The target is a type II toxin-antitoxin system VapC family toxin from Gammaproteobacteria.

Target sequence: MSHYLIDSHILIWWLSNAANLNTNIKQIIENQDNTIWVSVATIWEIGIKQNLGKLNISEDLLAAINDEDFKILRINEHHANYAAKLPLHHKDPFDRMLIAQATIENIPIISQDDIFHQYLPFPFLNNLGT

Starting nanobody, numbered sequentially along the chain: QVQLQESGGGLVQPGGSLRLSCAASGDTSSIKRVGWYRQSPGKQRELVATIGKSGWTIHVYSVKGRFTISRENAKNAWYLQMNSLKPEDTGVYYCHAVLGELGESWGQGTQVTVSS

Predicted complex (target, then binder):
Amino acid sequence: MSHYLIDSHILIWWLSNAANLNTNIKQIIENQDNTIWVSVATIWEIGIKQNLGKLNISEDLLAAINDEDFKILRINEHHANYAAKLPLHHKDPFDRMLIAQATIENIPIISQDDIFHQYLPFPFLNNLGT
Amino acid sequence: QVQLQESGGGLVQPGGSLRLSCAASGDTSSIKRVGWYRQSPGKQRELVATIGKSGWTIHVYSVKGRFTISRENAKNAWYLQMNSLKPEDTGVYYCHAVLGELGESWGQGTQVTVSS
Repeated sequence: MSHYLIDSHILIWWLSNAANLNTNIKQIIENQDNTIWVSVATIWEIGIKQNLGKLNISEDLLAAINDEDFKILRINEHHANYAAKLPLHHKDPFDRMLIAQATIENIPIISQDDIFHQYLPFPFLNNLGT
Repeated sequence: QVQLQESGGGLVQPGGSLRLSCAASGDTSSIKRVGWYRQSPGKQRELVATIGKSGWTIHVYSVKGRFTISRENAKNAWYLQMNSLKPEDTGVYYCHAVLGELGESWGQGTQVTVSS
């Protein structure tokens, strides 16, 4: 039984059955023995993008996460403190929060975004999207 | 196995309405969620709306407020109510079911044409 933390693009592509979603990643999420986590930071990020009109989809994200039996990964003070100390390879605070949570909770991140490779020496990341 | 059959497509003037239906048969208890997709000439198939088993919905921004996905559990049927139709809504509309580890199923599609 393995645990994985997915980013915002993976979540949206999964819910919309997008062709962009890598087949290996799709197989991991489909496997009932795996536990898929969604960060509160991802929920916040998607909500902001929806309100700004930057996403093609809207509404009911929390219900969708629950229906997929995904687990919600809450943010605590240790996550926040760690994230504040991460190198600024990318200005996106949501990505830095995911790195911090993955590192502290020892949960590999699933992403197709190459920016996560820039953090490999600090956190242990599992990039299955290449 | 799940079989999907769409109906309700047709020719309609801009500003008009259509209601698409998707009937499922076979192992319908395996359906985790249903979506409507459309394919315009020369373009890739794209999501329009999705509905999950608890009734949550996702609509793409271009149809939000105009289209509504819904379901009728007693009939194993899903609907796409399409209001305020525009010429850019023209395309073949497909019903799609996610079956979890059993994969997915697609209907044959129904043509929607919005022309002045």

All structures and binding outcomes here are computed predictions, not measurements.

Is isoleucine in place of the binder's Thr50, a CDR2 residue that only grazes the target's Leu15, affinity-enhancing, affinity-reducing or neutral? Strongly affinity-enhancing, by prediction. Ile50 packs against the target's Ser16, as the binder's Ile58 now does too, so the larger, nonpolar side chain probably fills a gap. This mutant becomes the working design.

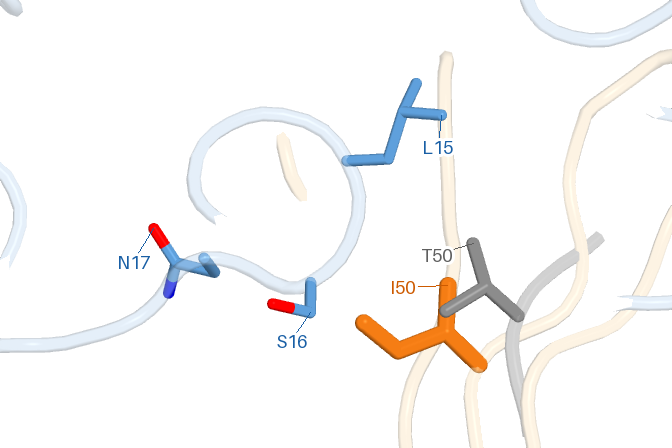
Isoleucine in place of Thr50 near target Leu15, Ser16 and Asn17, with the old side chain gray, the new one orange and target residues blue. Dashes in these pictures mark polar contacts in a single prediction; some don't hold up in repeat predictions, and the text doesn't count them.

Do histidines in place of CDR2's Thr57 and Ile58 make a stronger binder than the working design? Thr57 hydrogen-bonds through its backbone to target Ser58, while Ile58 lies against target Leu15, Ser16, Leu55 and Ile57. No, the mutant is predicted to be much weaker. His57 keeps the backbone bonds, but His58 retains only Ile57 of those partners and turns to target Asn56, which loses its backbone bond with binder His59. A polar ring may suit this largely hydrophobic patch poorly, though neither substitution is tested alone.

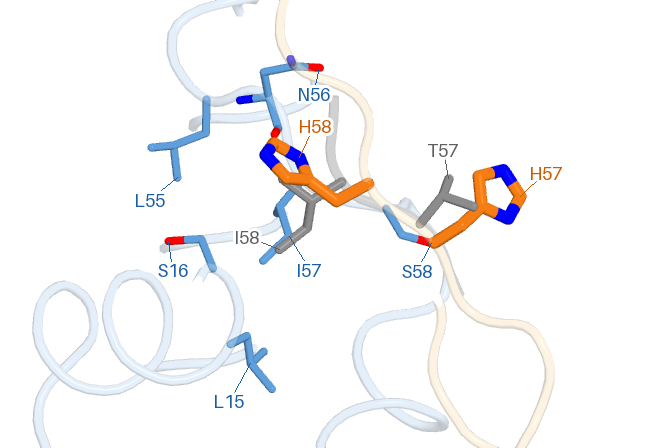
Histidines in place of Thr57 and Ile58, with target Leu15, Ser16 and Leu55 through Ser58.

Would arginine in place of Lys32 in CDR1, with glycine in place of Glu101 in CDR3, bind better or worse? The old residues merely brush target Glu68 and Glu30, respectively. Better, the prediction says. Arg32 finds no steady partner, but the Gly101 backbone hydrogen-bonds to Glu30. Removing one carboxylate from beside another plausibly relieves repulsion, although the credit cannot be divided. Both substitutions join the working design.

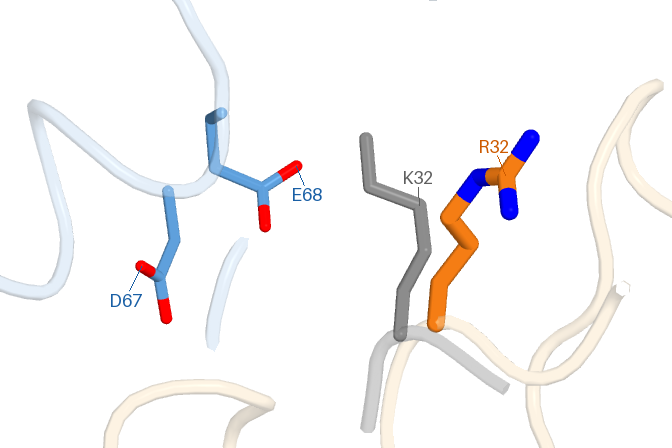
Arginine in place of Lys32, with target Asp67 and Glu68.

If threonine returns in place of Ile50, which rests on target Ser16, is the complex more or less stable? Less stable, as modelled. Thr50 hardly reaches Leu15 or Ser16, and although binder Leu47 now packs on Ser16, binder Tyr61 loses its hold on target Lys54. This supports the idea that isoleucine's nonpolar bulk matters, and Ile50 stays.

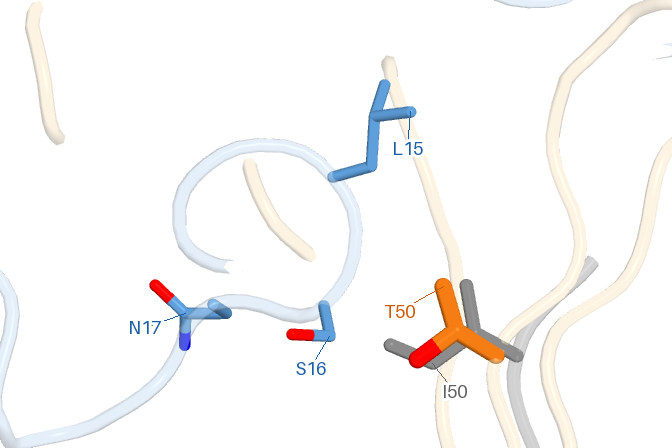
Threonine in place of Ile50, with target Leu15, Ser16 and Asn17.

Is the nanobody a worse binder with asparagine in place of Ser54 and arginine in place of Leu102? Ser54, in CDR2, bonds to target Asp67 through backbone and side chain, and Leu102, in CDR3, nestles against target Trp14, Lys26, Gln27 and Glu30. Yes, it is predicted to bind far worse. Asn54 still bonds to Asp67 but loses the backbone link, Arg102 makes no lasting contact, and Gly101 lets go of Glu30. Placing a charge where leucine covered an aromatic ring is a likely cost, though either substitution could contribute.

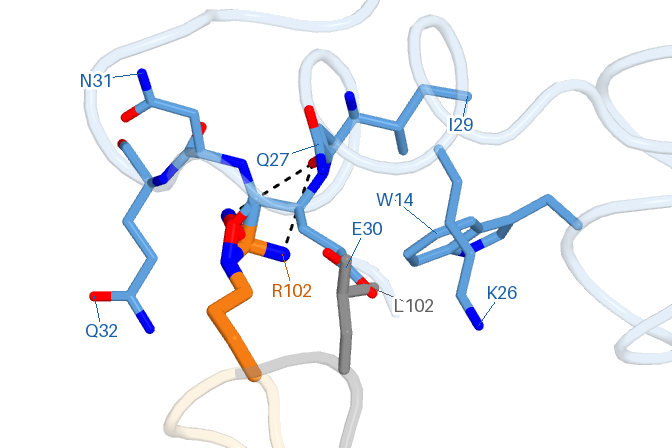
Arginine in place of Leu102, with target Trp14, Lys26, Gln27 and Ile29 through Gln32.

What happens to binding strength with methionine in place of Gly101 and alanine in place of Leu102, giving new side chains to the backbone partner of target Glu30 and the residue covering Trp14? Predicted binding strength decreases. Met101 only skims Glu30 and Gln32, and Ala102 has no steady contact. Alanine is probably too short for the site, and methionine may disfavor the loop shape that glycine allows.

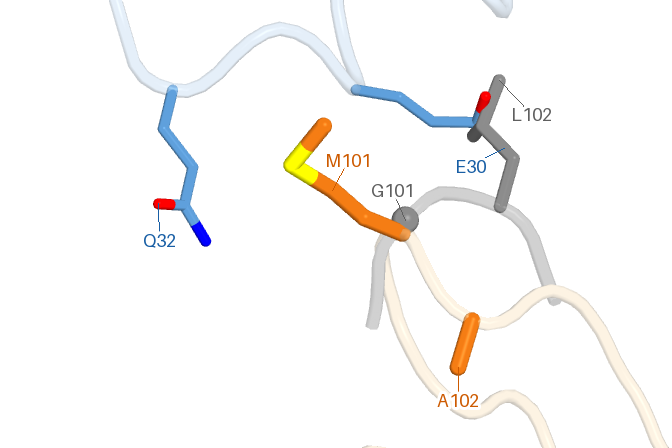
Methionine and alanine in place of Gly101 and Leu102, with the old binder laid onto the new pose near target Glu30 and Gln32.

How should we classify valine in place of Thr57 together with tyrosine in place of Gly101, where the old backbones bond to target Ser58 and Glu30, respectively? As sharply affinity-reducing in the prediction. Neither new residue keeps those bonds, and binder Leu102 comes off target Trp14. A bulky residue at 101 may displace the CDR3 loop, but valine's share is unknown.

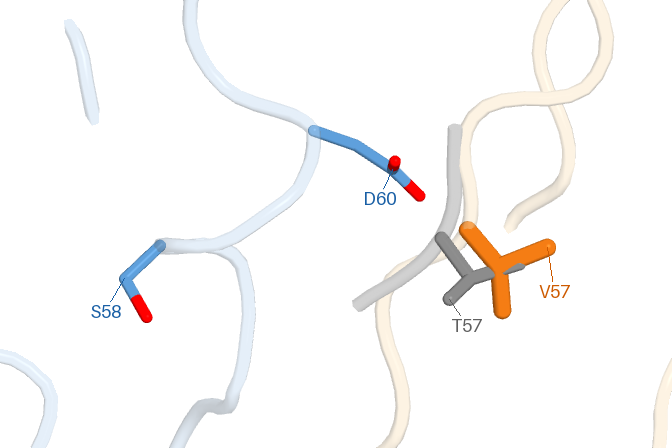
Valine in place of Thr57, with target Ser58 and Asp60.

Is a mutant with valine in place of Ile50 and leucine in place of Gly101 stronger than the working design, where these positions touch target Ser16 and Glu30? No, it is expected to be far weaker. Val50, like threonine, falls short of Ser16, and binder Leu47 packs there instead. Leu101 loses the Glu30 bond, and Leu102 again leaves Trp14. Too little bulk at 50 and too much at 101 could both be responsible.

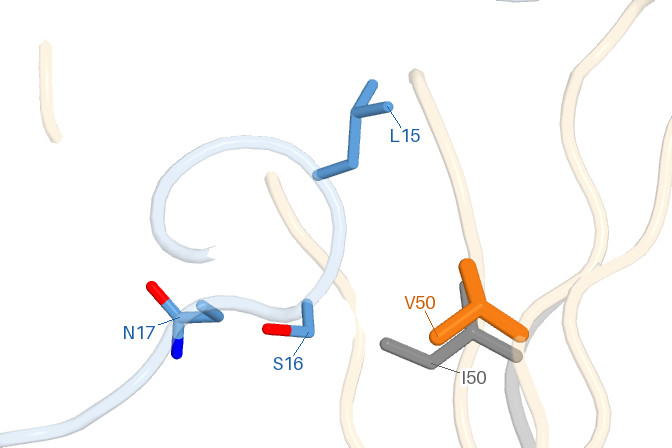
Valine in place of Ile50, with target Leu15, Ser16 and Asn17.

Would leucine in place of Ile58, which sits on target Leu15, Ser16, Leu55 and Ile57, bind better or worse? Neither, as predicted binding is about the same. Leu58 packs only on Ile57, and binder Tyr61 parts from target Lys54. The contacts do not explain why these losses cost so little. The working design keeps Ile58.

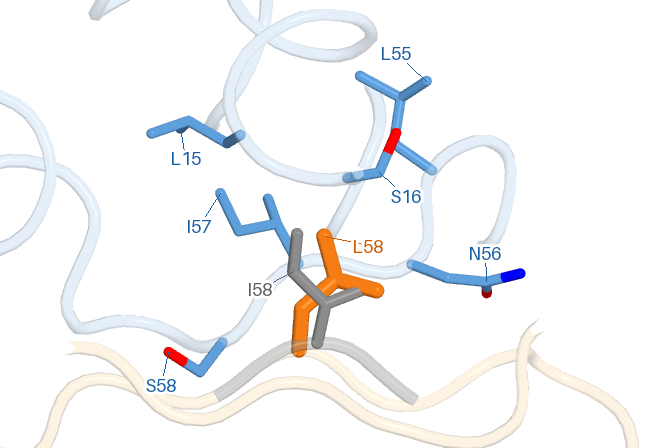
Leucine in place of Ile58, with target Leu15, Ser16 and Leu55 through Ser58.

Is the complex more or less stable with tyrosine in place of Gly52 and asparagine in place of Leu102? Gly52, in CDR2, lies at the fringe of target Asp67, and Leu102 occupies the site beside Trp14. Much less stable, by prediction. The mutant has no reliable docked position, so its contacts cannot be read. Tyrosine may crowd the loop facing Asp67, and asparagine may be too polar for leucine's site.

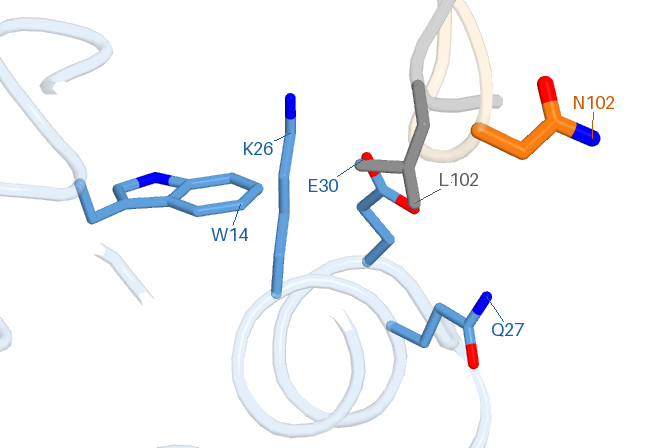
Asparagine in place of Leu102, with target Trp14, Lys26, Gln27 and Glu30.

Does the nanobody bind worse with lysine in place of Arg32, which has no steady partner, and threonine in place of Ile50, which meets target Ser16? Yes, far worse in the model. Lys32 is also unengaged, Thr50 just grazes Leu15, and binder Ile58 slips off Ser16, while backbone bonds around binder His59 and Tyr61 rearrange. The drop exceeds that for threonine alone, suggesting that arginine helps in a way its contacts do not show.

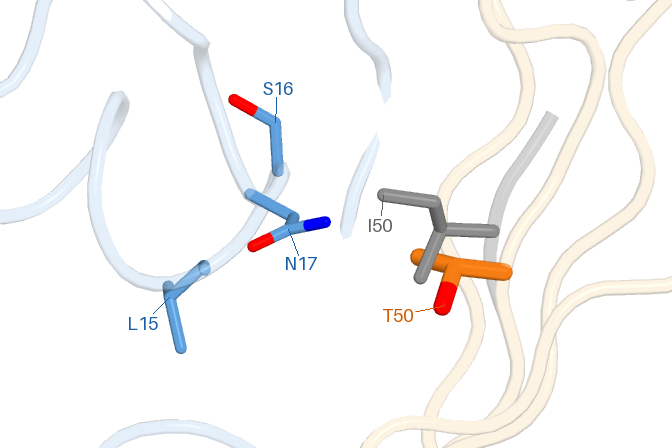
Threonine in place of Ile50, with target Leu15, Ser16 and Asn17.

What is the effect of asparagine in place of His59 and tyrosine in place of Gly100? His59, in CDR2, pairs its backbone with that of target Asn56, and Gly100, in CDR3, sits at the edge of Glu30. Computed binding strength increases. Both new residues touch the target only lightly and Tyr61 stops packing on target Lys54, but binder Arg32 now lies against Trp14. The benefit may therefore be indirect, and it cannot be assigned to either substitution. Both enter the working design.

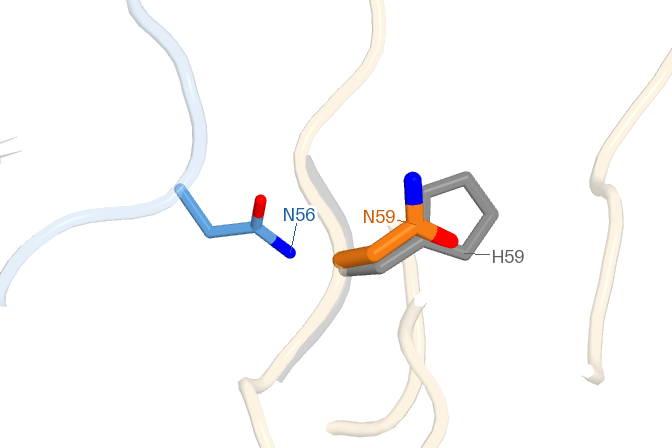
Asparagine in place of His59, with target Asn56.

Does lysine in place of Thr57, which by now only brushes target Asn56 and Ile57, enhance affinity, reduce it or leave it alone? It is predicted to be neutral. The Lys57 backbone bonds to target Ser58, but those bonds apparently add little here. Thr57 remains.

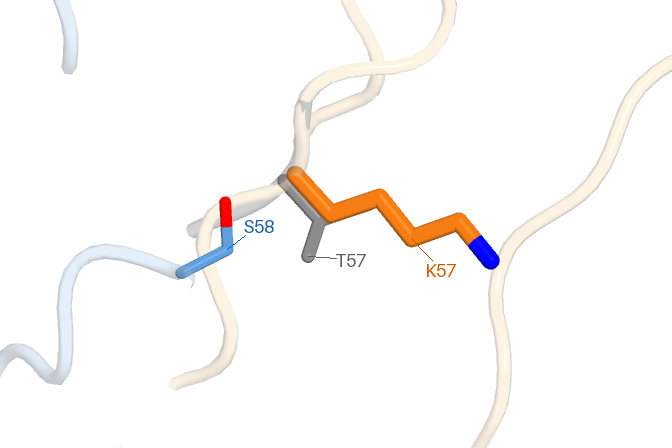
Lysine in place of Thr57, with target Ser58.

Do lysine in place of Arg32 and histidine in place of Asn59 give a stronger binder? Arg32 now combines its Trp14 packing with salt bridges to target Glu30 and Glu68, while Asn59 is in faint contact with Asn56. No, the prediction is weaker binding. Lys32 keeps the salt bridges but loses Trp14, and His59 stays marginal. Arginine's flat guanidinium group may suit the aromatic ring better, though histidine could share the blame.

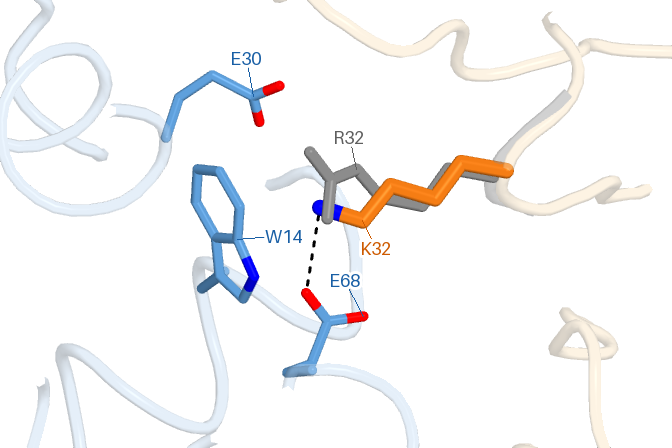
Lysine in place of Arg32, with target Trp14, Glu30 and Glu68.

In this newer working design, where Ile58 contacts target Leu15, Ser16 and Ile57, would leucine in place of Ile58 bind better or worse? About the same, as modelled. Leu58 trades Leu15 for Leu55 and keeps the rest, so the patch seems to accept either aliphatic shape. The substitution is not kept.

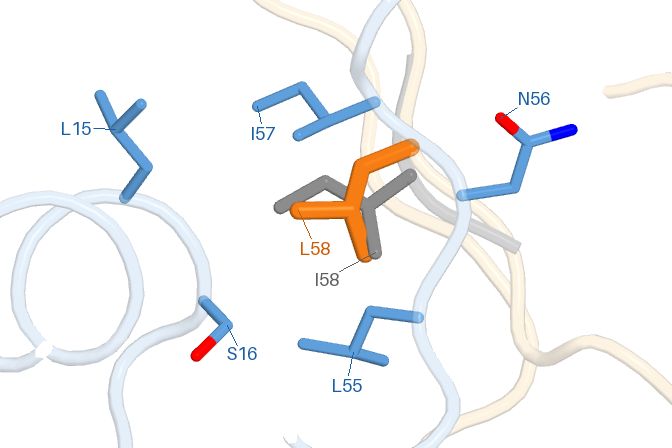
Leucine in place of Ile58, with target Leu15, Ser16, Leu55, Asn56 and Ile57.

Is the complex more or less stable with both lysine in place of the lightly engaged Thr57 and leucine in place of Ile58, on the patch around target Leu15? It is predicted to be about equally stable. The Lys57 backbone bonds to target Asp60, and Leu58 again trades Leu15 for Leu55. Two individually neutral substitutions seem to offer nothing extra together, and the working design stands.

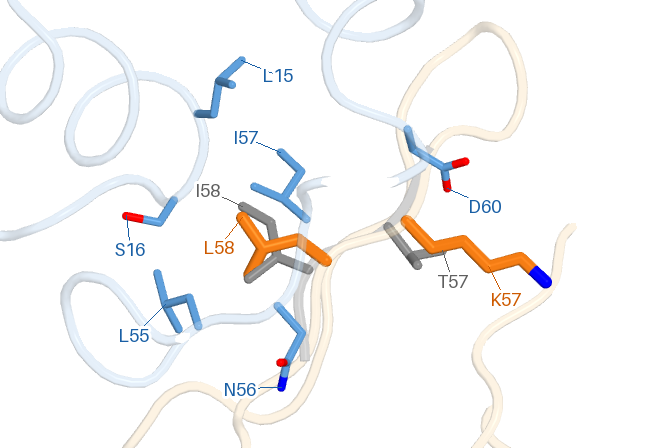
Lysine and leucine in place of Thr57 and Ile58, with target Leu15, Ser16, Leu55, Asn56, Ile57 and Asp60.

The best design overall thus carries Arg32, Ile50, Asn59, Tyr100 and Gly101. It has a confidently modelled interface and is predicted to bind far better than the starting nanobody.

Final sequence: QVQLQESGGGLVQPGGSLRLSCAASGDTSSIRRVGWYRQSPGKQRELVAIIGKSGWTINVYSVKGRFTISRENAKNAWYLQMNSLKPEDTGVYYCHAVLYGLGESWGQGTQVTVSS

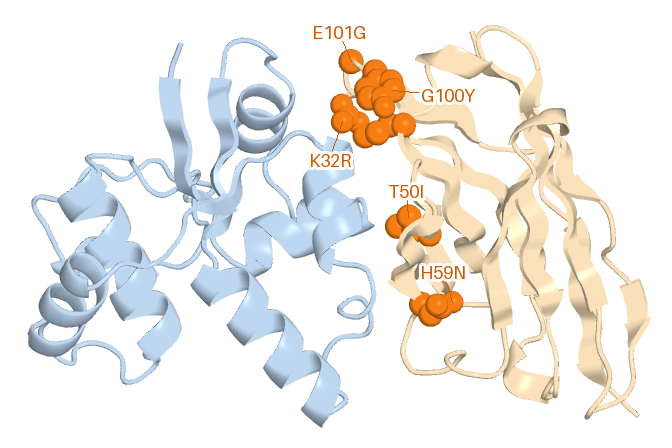
The whole final complex, with the target pale blue, the binder pale orange and side chains that differ from the start as orange spheres.

What, then, does this target want from a binder? The predictions favor aliphatic packing around its Leu15, Ser16 and Ile57, with isoleucine at binder position 50, the best-isolated gain, and isoleucine or leucine at 58. They favor positive charge facing its Glu30 and Glu68: Arg32 bridges to both and covers Trp14, while Arg33 pairs with Glu68 and bonds to the backbone of Trp14 and Leu15. In CDR3, they favor glycine at 101 for its backbone bond to Glu30, and leucine at 102 against Trp14, Lys26 and Gln27. Binder Lys53, Ser54 and Trp56 hold the target's Asp67, with Trp56 also covering Leu15, Ala63 and Ala64, though none of them is varied alone. Asn59 and Tyr100 are favored as a pair, and position 57 accepts threonine or lysine.

The predictions argue against threonine at 50. With less certainty, because these substitutions come only in pairs, they also disfavor valine at 50, lysine at 32, histidine at 58, bulk at 52 or 101, and a small, polar or charged residue at 102.